# A helical minibinder against a Woesebacteria NUDIX hydrolase

The target was a NUDIX hydrolase from Candidatus Woesebacteria, possibly a single domain of the protein. Its site consisted mainly of a helical surface and the loops around it, where hydrophobic and charged side chains lay close together.

Target sequence: MKDSKTFAVLATDVAVLTIDGGVLKVLLTEARSKNFTGMLTLPGGLVGHKERTQEAAIRILKETMTKTDYYNEQLYTFDDPGRDPEGRVVTVAYMMLVPGDEAKRIIRKDASWQAVKTLPKLAYDHNEVVNVAMKRLMGKLTYTNIVYALMPLEFTLSDLQKTYETALELTLDKRNFIKKIKSLNLVHKTTHKVEGSAHRPATLYKFGERKYTRVDLF

Starting design: MEKSKDEELIEIAEELKQLKEKLKKQRNKSSSSSLSNFLAIARKFLKKAIEILDESNNPHHFRILEEIIAIFFEILKEAQEMKKERKKRKK

Structure prediction before any mutation:
């Protein structure tokens, strides 16, 4: 019965996550659509006819970030017919992870980091996108080494533990955590120690290669 | 006989929900070995779910896995609270 084509507009949105000061945060900017005046939104936009969705996501992120070569992955397709008041828009969402020590210096003036736990209502369906990203991060922390994407190049084991605890909303036993991390051979001692006036400065560690792999953390 | 990956993941979620309810029912009577057994069972279900994901490129399976992981962490948090309560009673 139907013999005509119908079209949907293809978009992409990116949940850029970081952990800074023990708080999980997402990168937001002001919504430009008059339908969402005064609301915040994820970085996002339309996918051009000469690019893949991931390429579009990176291009769009350069409007809010000065550096974009961070870990990223496709999250999910959000396709509720009513999600955009201006028409039929399907978005292919991505998650990106940024080390906490870089977070403040890499964003442009129109962007801000907002705590995930206390987000206001966002434009479009972006609260749901952030929720899916948070769950994806929690999940991958249990069976991958993806935590490397949230950590600086060198860090203490205490900082690593705090990052897991923040993302998982969980308290971990220090002895068991250190034992598990060492058994997985995820991190290696450096010859460096925390700078400053500490009487017993902590040893700094690094990941081997910062490369996605499966691990059995829990 | 022909269980889909969705059906297997849903069964794992239900097994974990049942395990969580058993743990809650034993809250005041739990022992160290009992808690270790609950956690070992929960980890086995989580590992099975992750292996099913490894055989799938279907994004829908990520959503089911995320529910499984949420239940697993609920069990882990409950066990941690029980351990804290036991330490307080012994003091």
């Amino acid at each position: 019965m139907k013999d005509s084509k119908t079209f949907a507009v293809l978009a992409t949105d990116v949940a850029v996550l970081t952990i800074d000061g023990g708080v999980l945060k997402v990168l937001l900017t002001e919504a430009r659509s008059k339908n969402f005046t005064g609301m915040l939104t994820l970085p996002g936009g339309l996918v051009g006819h000469k690019e893949r969705t991931q390429e579009a996501a990176i291009r769009i992120l350069k409007e809010t970030m000065t550096k974009t070569d961070y870990y990223n992955e496709q999250l999910y397709t959000f396709d509720d017919p009513g999600r955009d008041p201006e028409g039929r828009v399907v978005t292919v969402a991505y998650m990106m992870l940024v080390p906490g020590d870089e977070a403040k210096r890499i964003i442009r003036k129109d962007a801000s980091w907002q705590a995930v736990k206390t987000l206001p209502k966002l434009a479009y369906d972006h609260n749901e996108v952030v929720n899916v990203a948070m769950k994806r991060l929690m999940g991958k922390l249990t069976y991958t080494n993806i935590v490397y994407a949230l950590m600086p190049l060198e860090f203490t084991l205490s900082d690593l533990q705090k990052t897991y605890e923040t993302a998982l909303e969980l308290t971990l036993d220090k002895r068991n955590f250190i034992k598990k991390i060492k058994s997985l051979n995820l991190v290696h001692k450096t010859t460096h120690k925390v700078e400053g006036s500490a009487h017993r400065p902590a040893t700094l560690y690094k990941f081997g290669e910062r490369k996605y792999t499966r691990v059995d953390l829990f | 006989m022909e269980k889909s990956k969705d059906e297997e993941l849903i069964e794992i979620a239900e097994e974990l929900k049942q395990l969580k309810e058993k743990l809650k029912k034993q809250r005041n009577k739990s022992s160290s070995s009992s808690l270790s057994n609950f956690l070992a069972i929960a980890r086995k279900f989580l590992k099975k779910a992750i292996e099913i994901l490894d055989e799938s490129n279907n994004p829908h399976h990520f959503r089911i896995l995320e529910e499984i992981i949420a239940i697993f962490f609920e069990i882990l948090k409950e066990a941690q609270e029980m351990k804290k309560e036991r330490k307080k009673r012994k003091k």

Every effect reported here was judged from a predicted interface, so structures and outcomes alike were computed, not measured.

The binder had 91 residues, so all higher numbers belong to the target. Its third helix supplied most of the starting contacts, supported by the second helix and the connecting loop. Each mutant was made from, and compared with, the best design so far, called the current lead.

## The face of the third helix

The first mutant combined F62M, E66S and K77R, and was predicted to leave binding about unchanged. The binder's M62 packed against target R136, which F62 had only grazed. S66 still touched K135 but lacked the glutamate's salt bridge to R136, while R77 kept a hydrogen bond to the E169 backbone and added one to that of L168. New salt bridges, from binder R63 to E128 and E67 to K135, may have offset the loss. The starting design remained the lead.

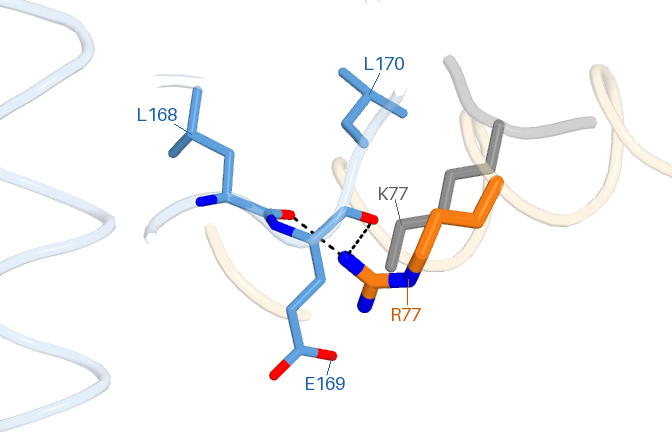
K77R beside target L168, E169 and L170, with the old side chain in gray, the new one in orange and target residues in blue. These views use one predicted model apiece and draw its polar contacts as dashes; only those that persist from model to model count as bonds in the text.

Together, E66L, F73H and K77R were predicted to impair binding severely, and no reliable pose emerged. Leucine could not pair with target R136, and histidine brought polarity to the position where F73 had rested against M138, T142, L168, L170 and F218. Since R77 had just been tolerated, the other two swaps were the likelier causes.

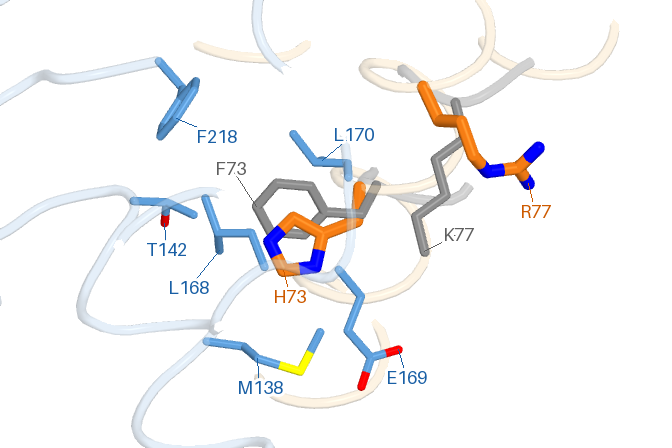
F73H and K77R with target M138, T142, L168, E169, L170 and F218.

The mutant carrying I69F, F72M and L76A was predicted to destabilize the complex greatly, and could not be placed with confidence. The binder's I69 had lain over target G139, while its F72 and L76 had covered F218. Adding bulk over the glycine or thinning the cover on F218 could each have spoiled the fit.

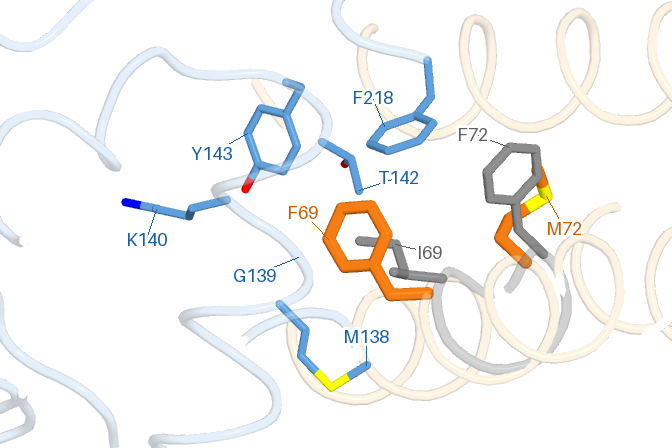
I69F and F72M laid onto the earlier design's pose, with target M138, G139, K140, T142, Y143 and F218.

F73Y was predicted to improve binding and became the current lead. The tyrosine ring preserved the packing against target M138, L168, L170 and F218, and the residue now formed a hydrogen bond with T142. A hydroxyl plausibly suited this hydrophobic patch because a polar partner stood at its edge.

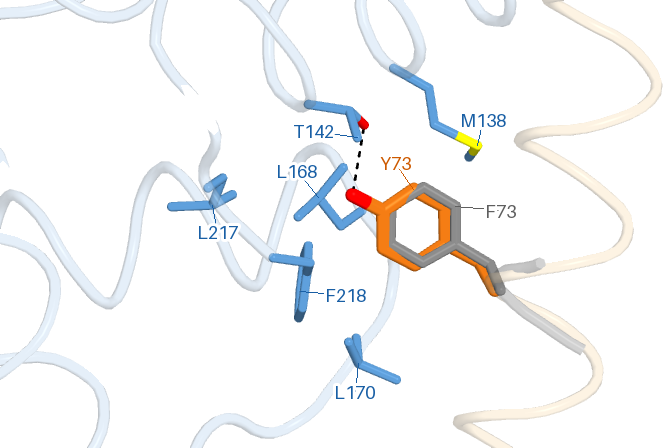
F73Y among target M138, T142, L168, L170, L217 and F218.

R86A made no appreciable difference to predicted binding and was not retained. Neither side chain, far along the binder's third helix, made lasting contact with the target.

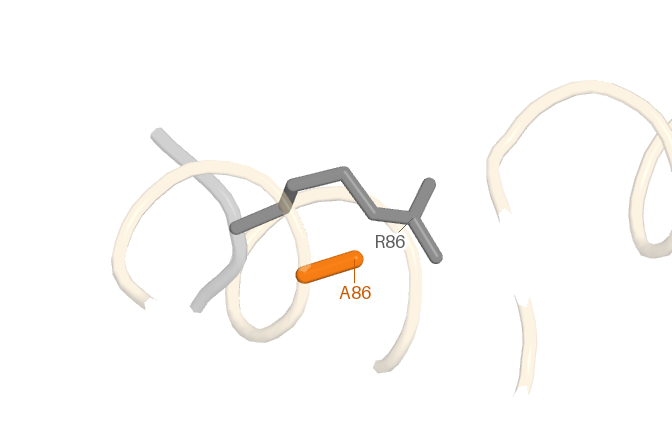
R86A, with no target residue near enough to be drawn.

With Y73L, the predicted stability of the complex stayed about the same, and the lead kept its tyrosine. Leucine packed only against target F218, giving up the T142 hydrogen bond and the other hydrophobic neighbors. The contacts did not explain this tolerance, but evidently neither the ring nor the bond was indispensable.

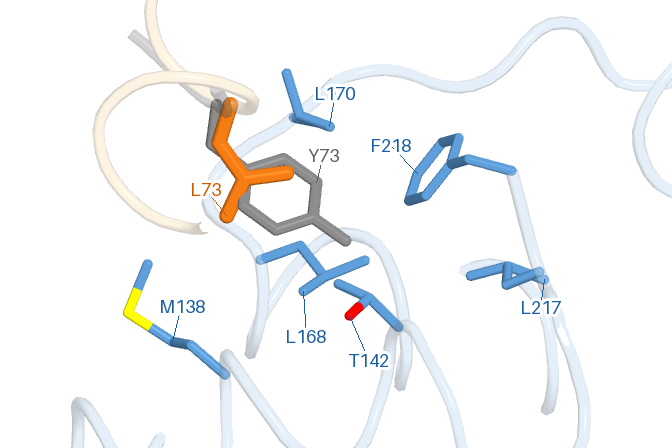
Y73L among target M138, T142, L168, L170, L217 and F218.

## Around target Y143, T171 and F218

Combining I50N, F62Q and I69Y was predicted to impair binding. In the binder's second helix, I50 had packed against target Y143, which asparagine only brushed. Q62 was as peripheral as F62, and Y69 retained the contacts with G139, T142 and Y143. Binder L65 also left Y143, and K77 lost its bond to the E169 backbone. Poorer hydrophobic cover of Y143 was a plausible cause, although no swap was isolated.

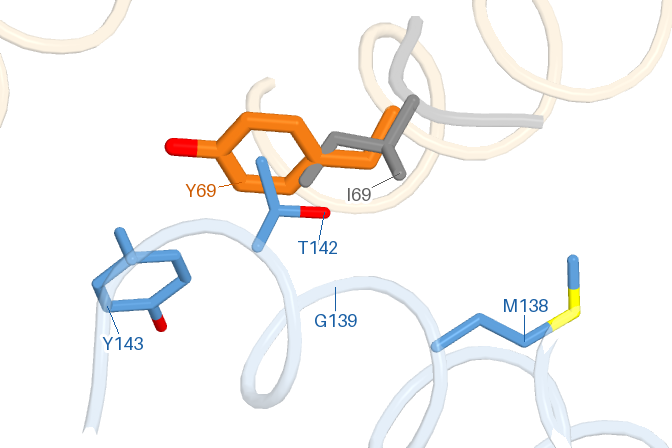
I69Y with target M138, G139, T142 and Y143.

Predicted binding was essentially unaffected by Q80N, which was set aside. The shorter amide still formed a hydrogen bond to the target's T171 backbone, suggesting that either length could serve.

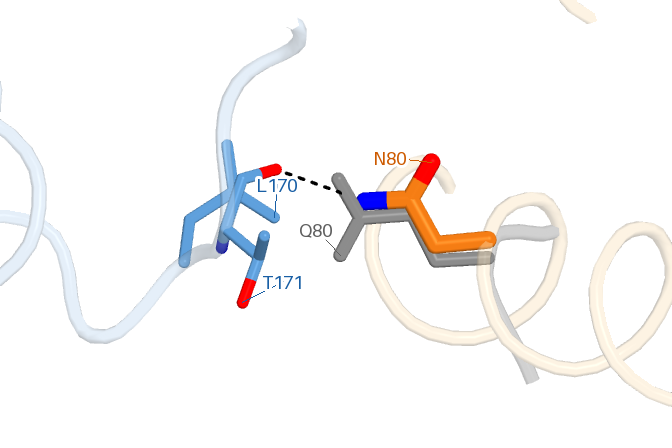
Q80N beside target L170 and T171.

F72I was predicted to destabilize the complex. Isoleucine still touched target F218, and binder L46 joined it there, but Y73 lost F218, I69 lost T142, and K77 lost its bond to the E169 backbone. Replacing a flat ring with a branched side chain apparently altered how the whole helix was seated.

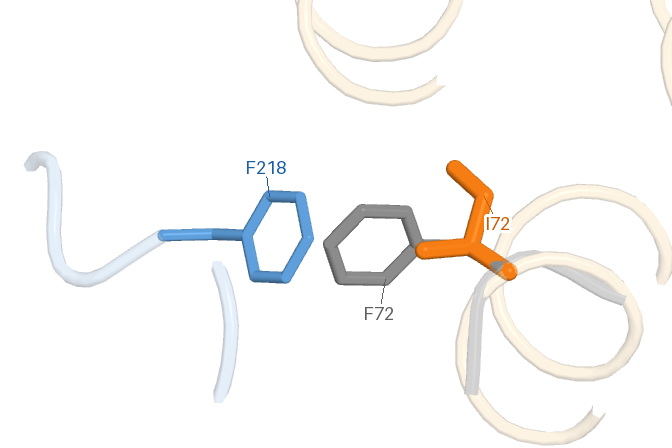
F72I against target F218.

## The charged margins and the center of the site

A large loss of binding was predicted for E66Y, which yielded no dependable pose. The binder's glutamate had packed against target K135 and R136 and formed a salt bridge with the latter. Because serine had been tolerated in the first mutant, the bulk of tyrosine probably mattered in addition to the missing charge.

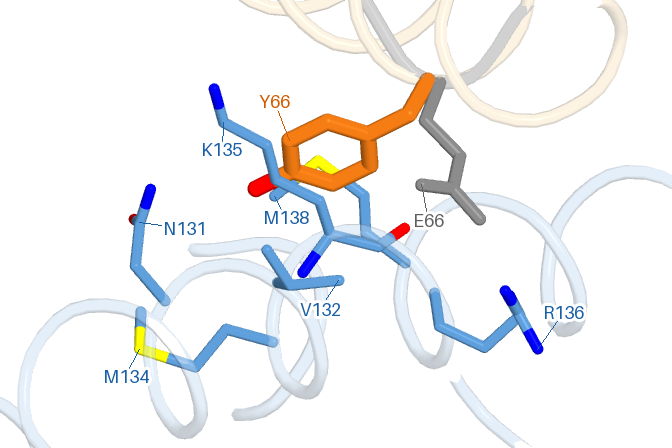
E66Y laid onto the earlier design's pose, with target N131, V132, M134, K135, R136 and M138.

D54L, F72M and K77E were jointly predicted to destabilize the complex severely, leaving the binder's position uncertain. D54, in the binder's loop, had paired with target R214, and F72 had rested on F218. K77 had formed a salt bridge with E169 in the current lead, so glutamate there would face a like charge. Any of the three could have contributed.

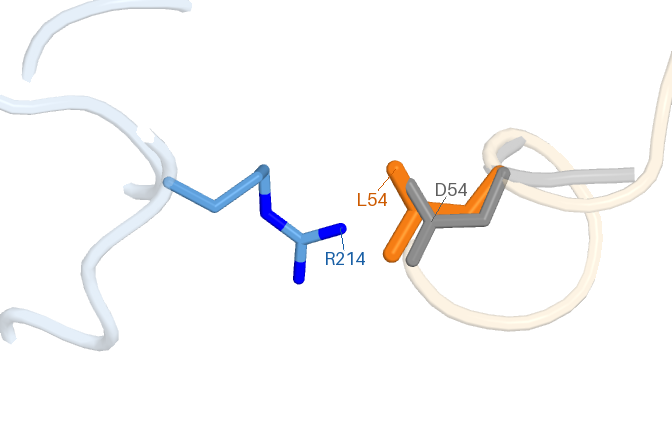
D54L laid onto the earlier design's pose, beside target R214.

I69Q alone was predicted to impair binding drastically, with no trustworthy pose. Isoleucine had fitted against target G139, T142 and Y143 in the middle of the site. Glycine leaves room for a neighboring helix to approach closely, and burying a polar amide there was probably costly.

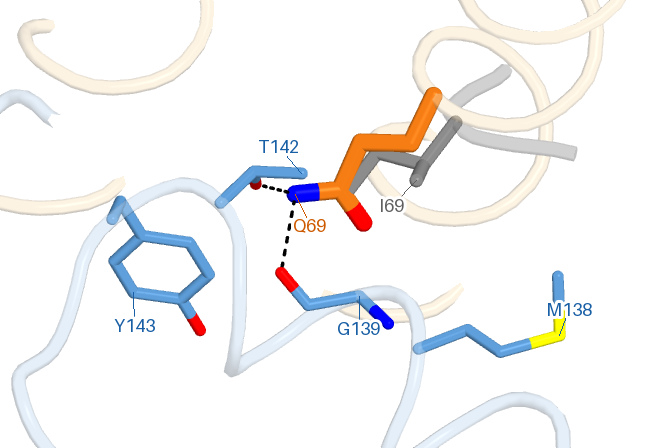
I69Q with target M138, G139, T142 and Y143.

R63L was predicted to stabilize the complex and was carried forward. Like the arginine, leucine packed against the target's Y76, a strand residue, and binder P59 now did so too. The gain may have come from this added packing or from removing a positive charge near target R136.

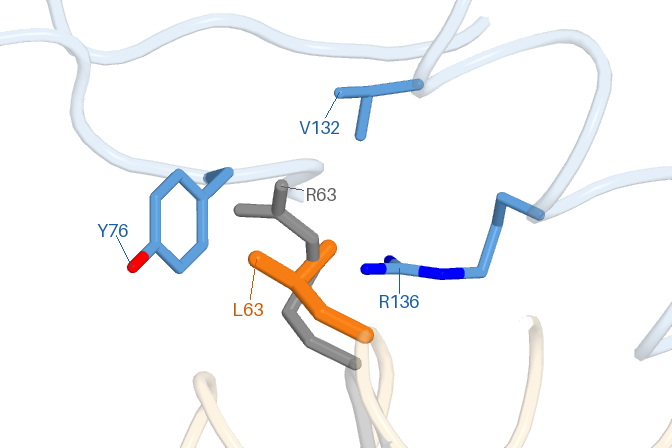
R63L near target Y76, V132 and R136.

The reversion Y73F was predicted to impair binding, so tyrosine stayed. Phenylalanine kept the hydrophobic contacts but had no hydrogen bond to target T142, and binder I69 also lost touch with that threonine. The hydroxyl thus appeared useful when a ring occupied this position, even though leucine had managed without it.

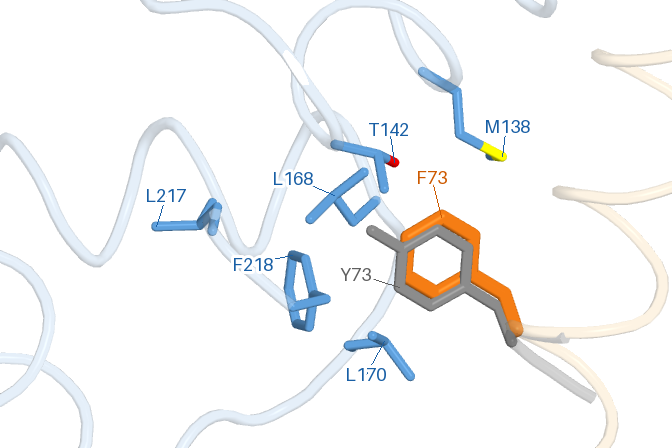
Y73F among target M138, T142, L168, L170, L217 and F218.

## The binder's loop and the flanks of the third helix

The mutant with L53F, L63A and A70S was predicted to improve binding and became the current lead. In the binder's loop, F53 packed against target Y143 as leucine had, and both it and I50 gained backbone hydrogen bonds with R214. D54 gave up its salt bridge to R214, while E55 gained one to K140 and a hydrogen bond to Y212. A63 no longer reached the target's Y76, and S70, like alanine, scarcely met M138. The new contacts pointed to a better-seated loop, but no single swap could be credited.

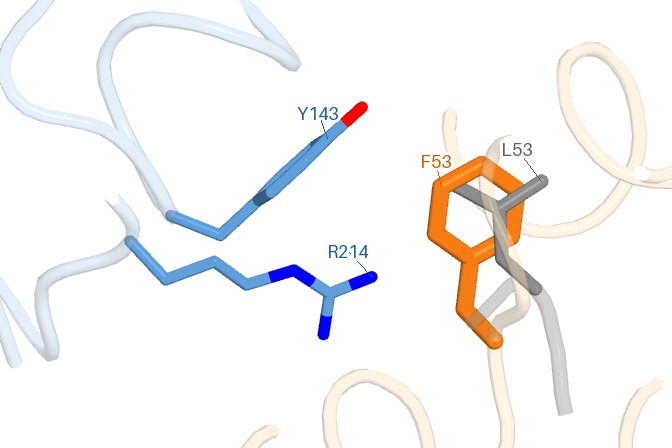
L53F with target Y143 and R214.

E67D left predicted binding much as it was and was not adopted. Neither acid at this position in the binder's third helix engaged the target consistently.

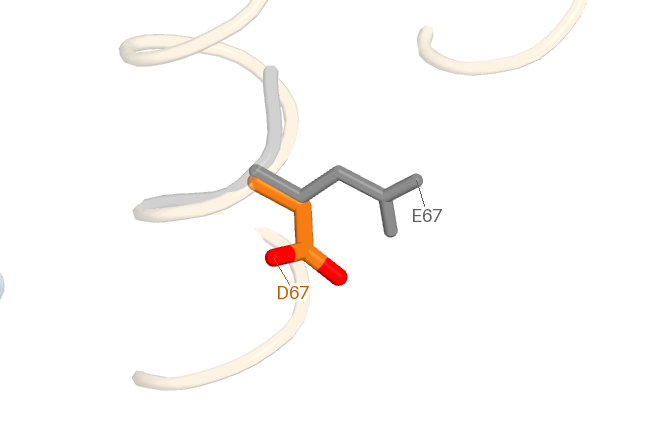
E67D, with no target residue near enough to be drawn.

In combination, E66D, Y73L and K77Q were predicted to impair binding greatly. D66 preserved the salt bridge to target R136, but L73 lost L170 and the T142 hydrogen bond, and Q77 lost the bond to the E169 backbone. The binder's F53 also left Y143, and both backbone bonds with R214 disappeared, although D54 paired with it again. Changes along the helix seemed to have unsettled the loop.

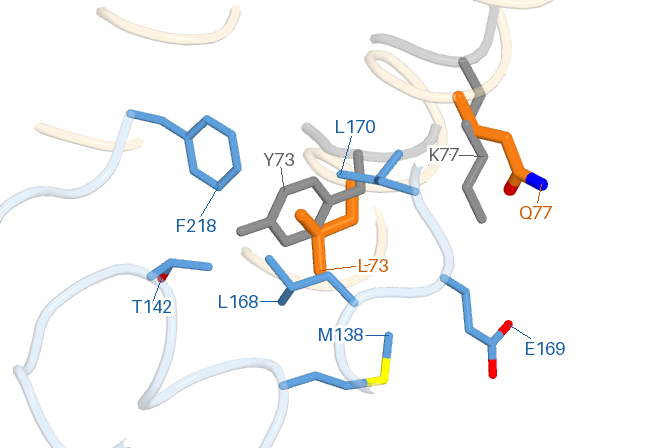
Y73L and K77Q with target M138, T142, L168, E169, L170 and F218.

K77Q by itself was predicted to have little effect on binding, and the lead was unchanged. Glutamine reproduced the lysine's hydrogen bond to the target's E169 backbone and its packing against L170, so a positive charge appeared unnecessary. The preceding loss therefore probably arose from E66D or from the swaps acting together.

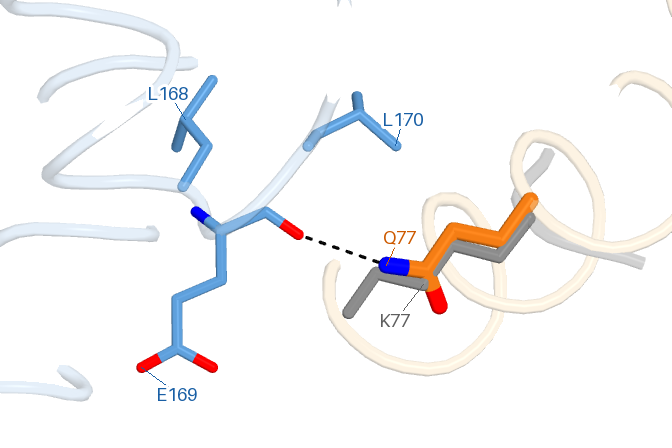
K77Q beside target L168, E169 and L170.

## The interface as a whole

The best design carried L53F, R63A, A70S and F73Y. It was predicted to bind far better than the starting design, with a confidently modelled interface.

Final design: MEKSKDEELIEIAEELKQLKEKLKKQRNKSSSSSLSNFLAIARKFLKKAIEIFDESNNPHHFAILEEIISIFYEILKEAQEMKKERKKRKK

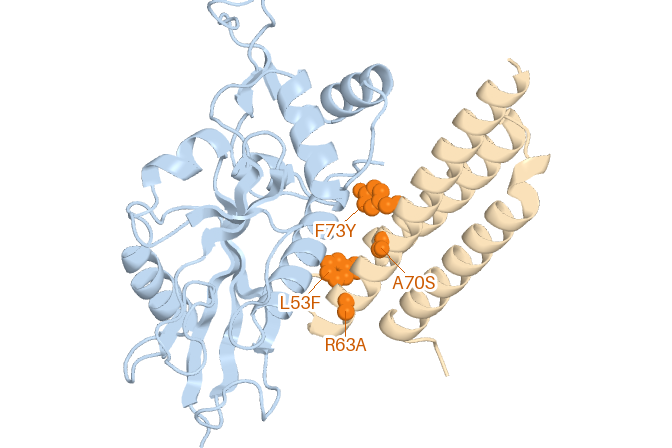
The final complex, with the target in pale blue, the binder in pale orange and side chains that differ from the start as orange spheres.

The predictions favored a hydrophobic stripe along the binder's third helix. It comprised isoleucine at 69 over target G139, phenylalanine at 72 and leucine at 76 against F218, and tyrosine at 73 reaching T142 from the hydrophobic patch. Leucine could replace that tyrosine as a lone swap, whereas phenylalanine was less favorable. Binder I50, F53 and L65 covered target Y143, and the loop region engaged K140, Y212 and R214 through E55 and backbone hydrogen bonds.

At the margins, the predictions supported glutamate at binder position 66 opposite R136, and hydrogen-bond donors at 77 and 80 for the backbone of E169 and T171. Lysine or glutamine served at 77, and glutamine or asparagine at 80. Position 63 fared best in designs with an uncharged side chain, while 67 and 86 were indifferent to the swaps tried. The clearest choices to avoid were glutamine at 69, tyrosine at 66 and isoleucine at 72. Polar residues at 50, histidine at 73 and an acid at 77 were also suspect, although these appeared only alongside other swaps.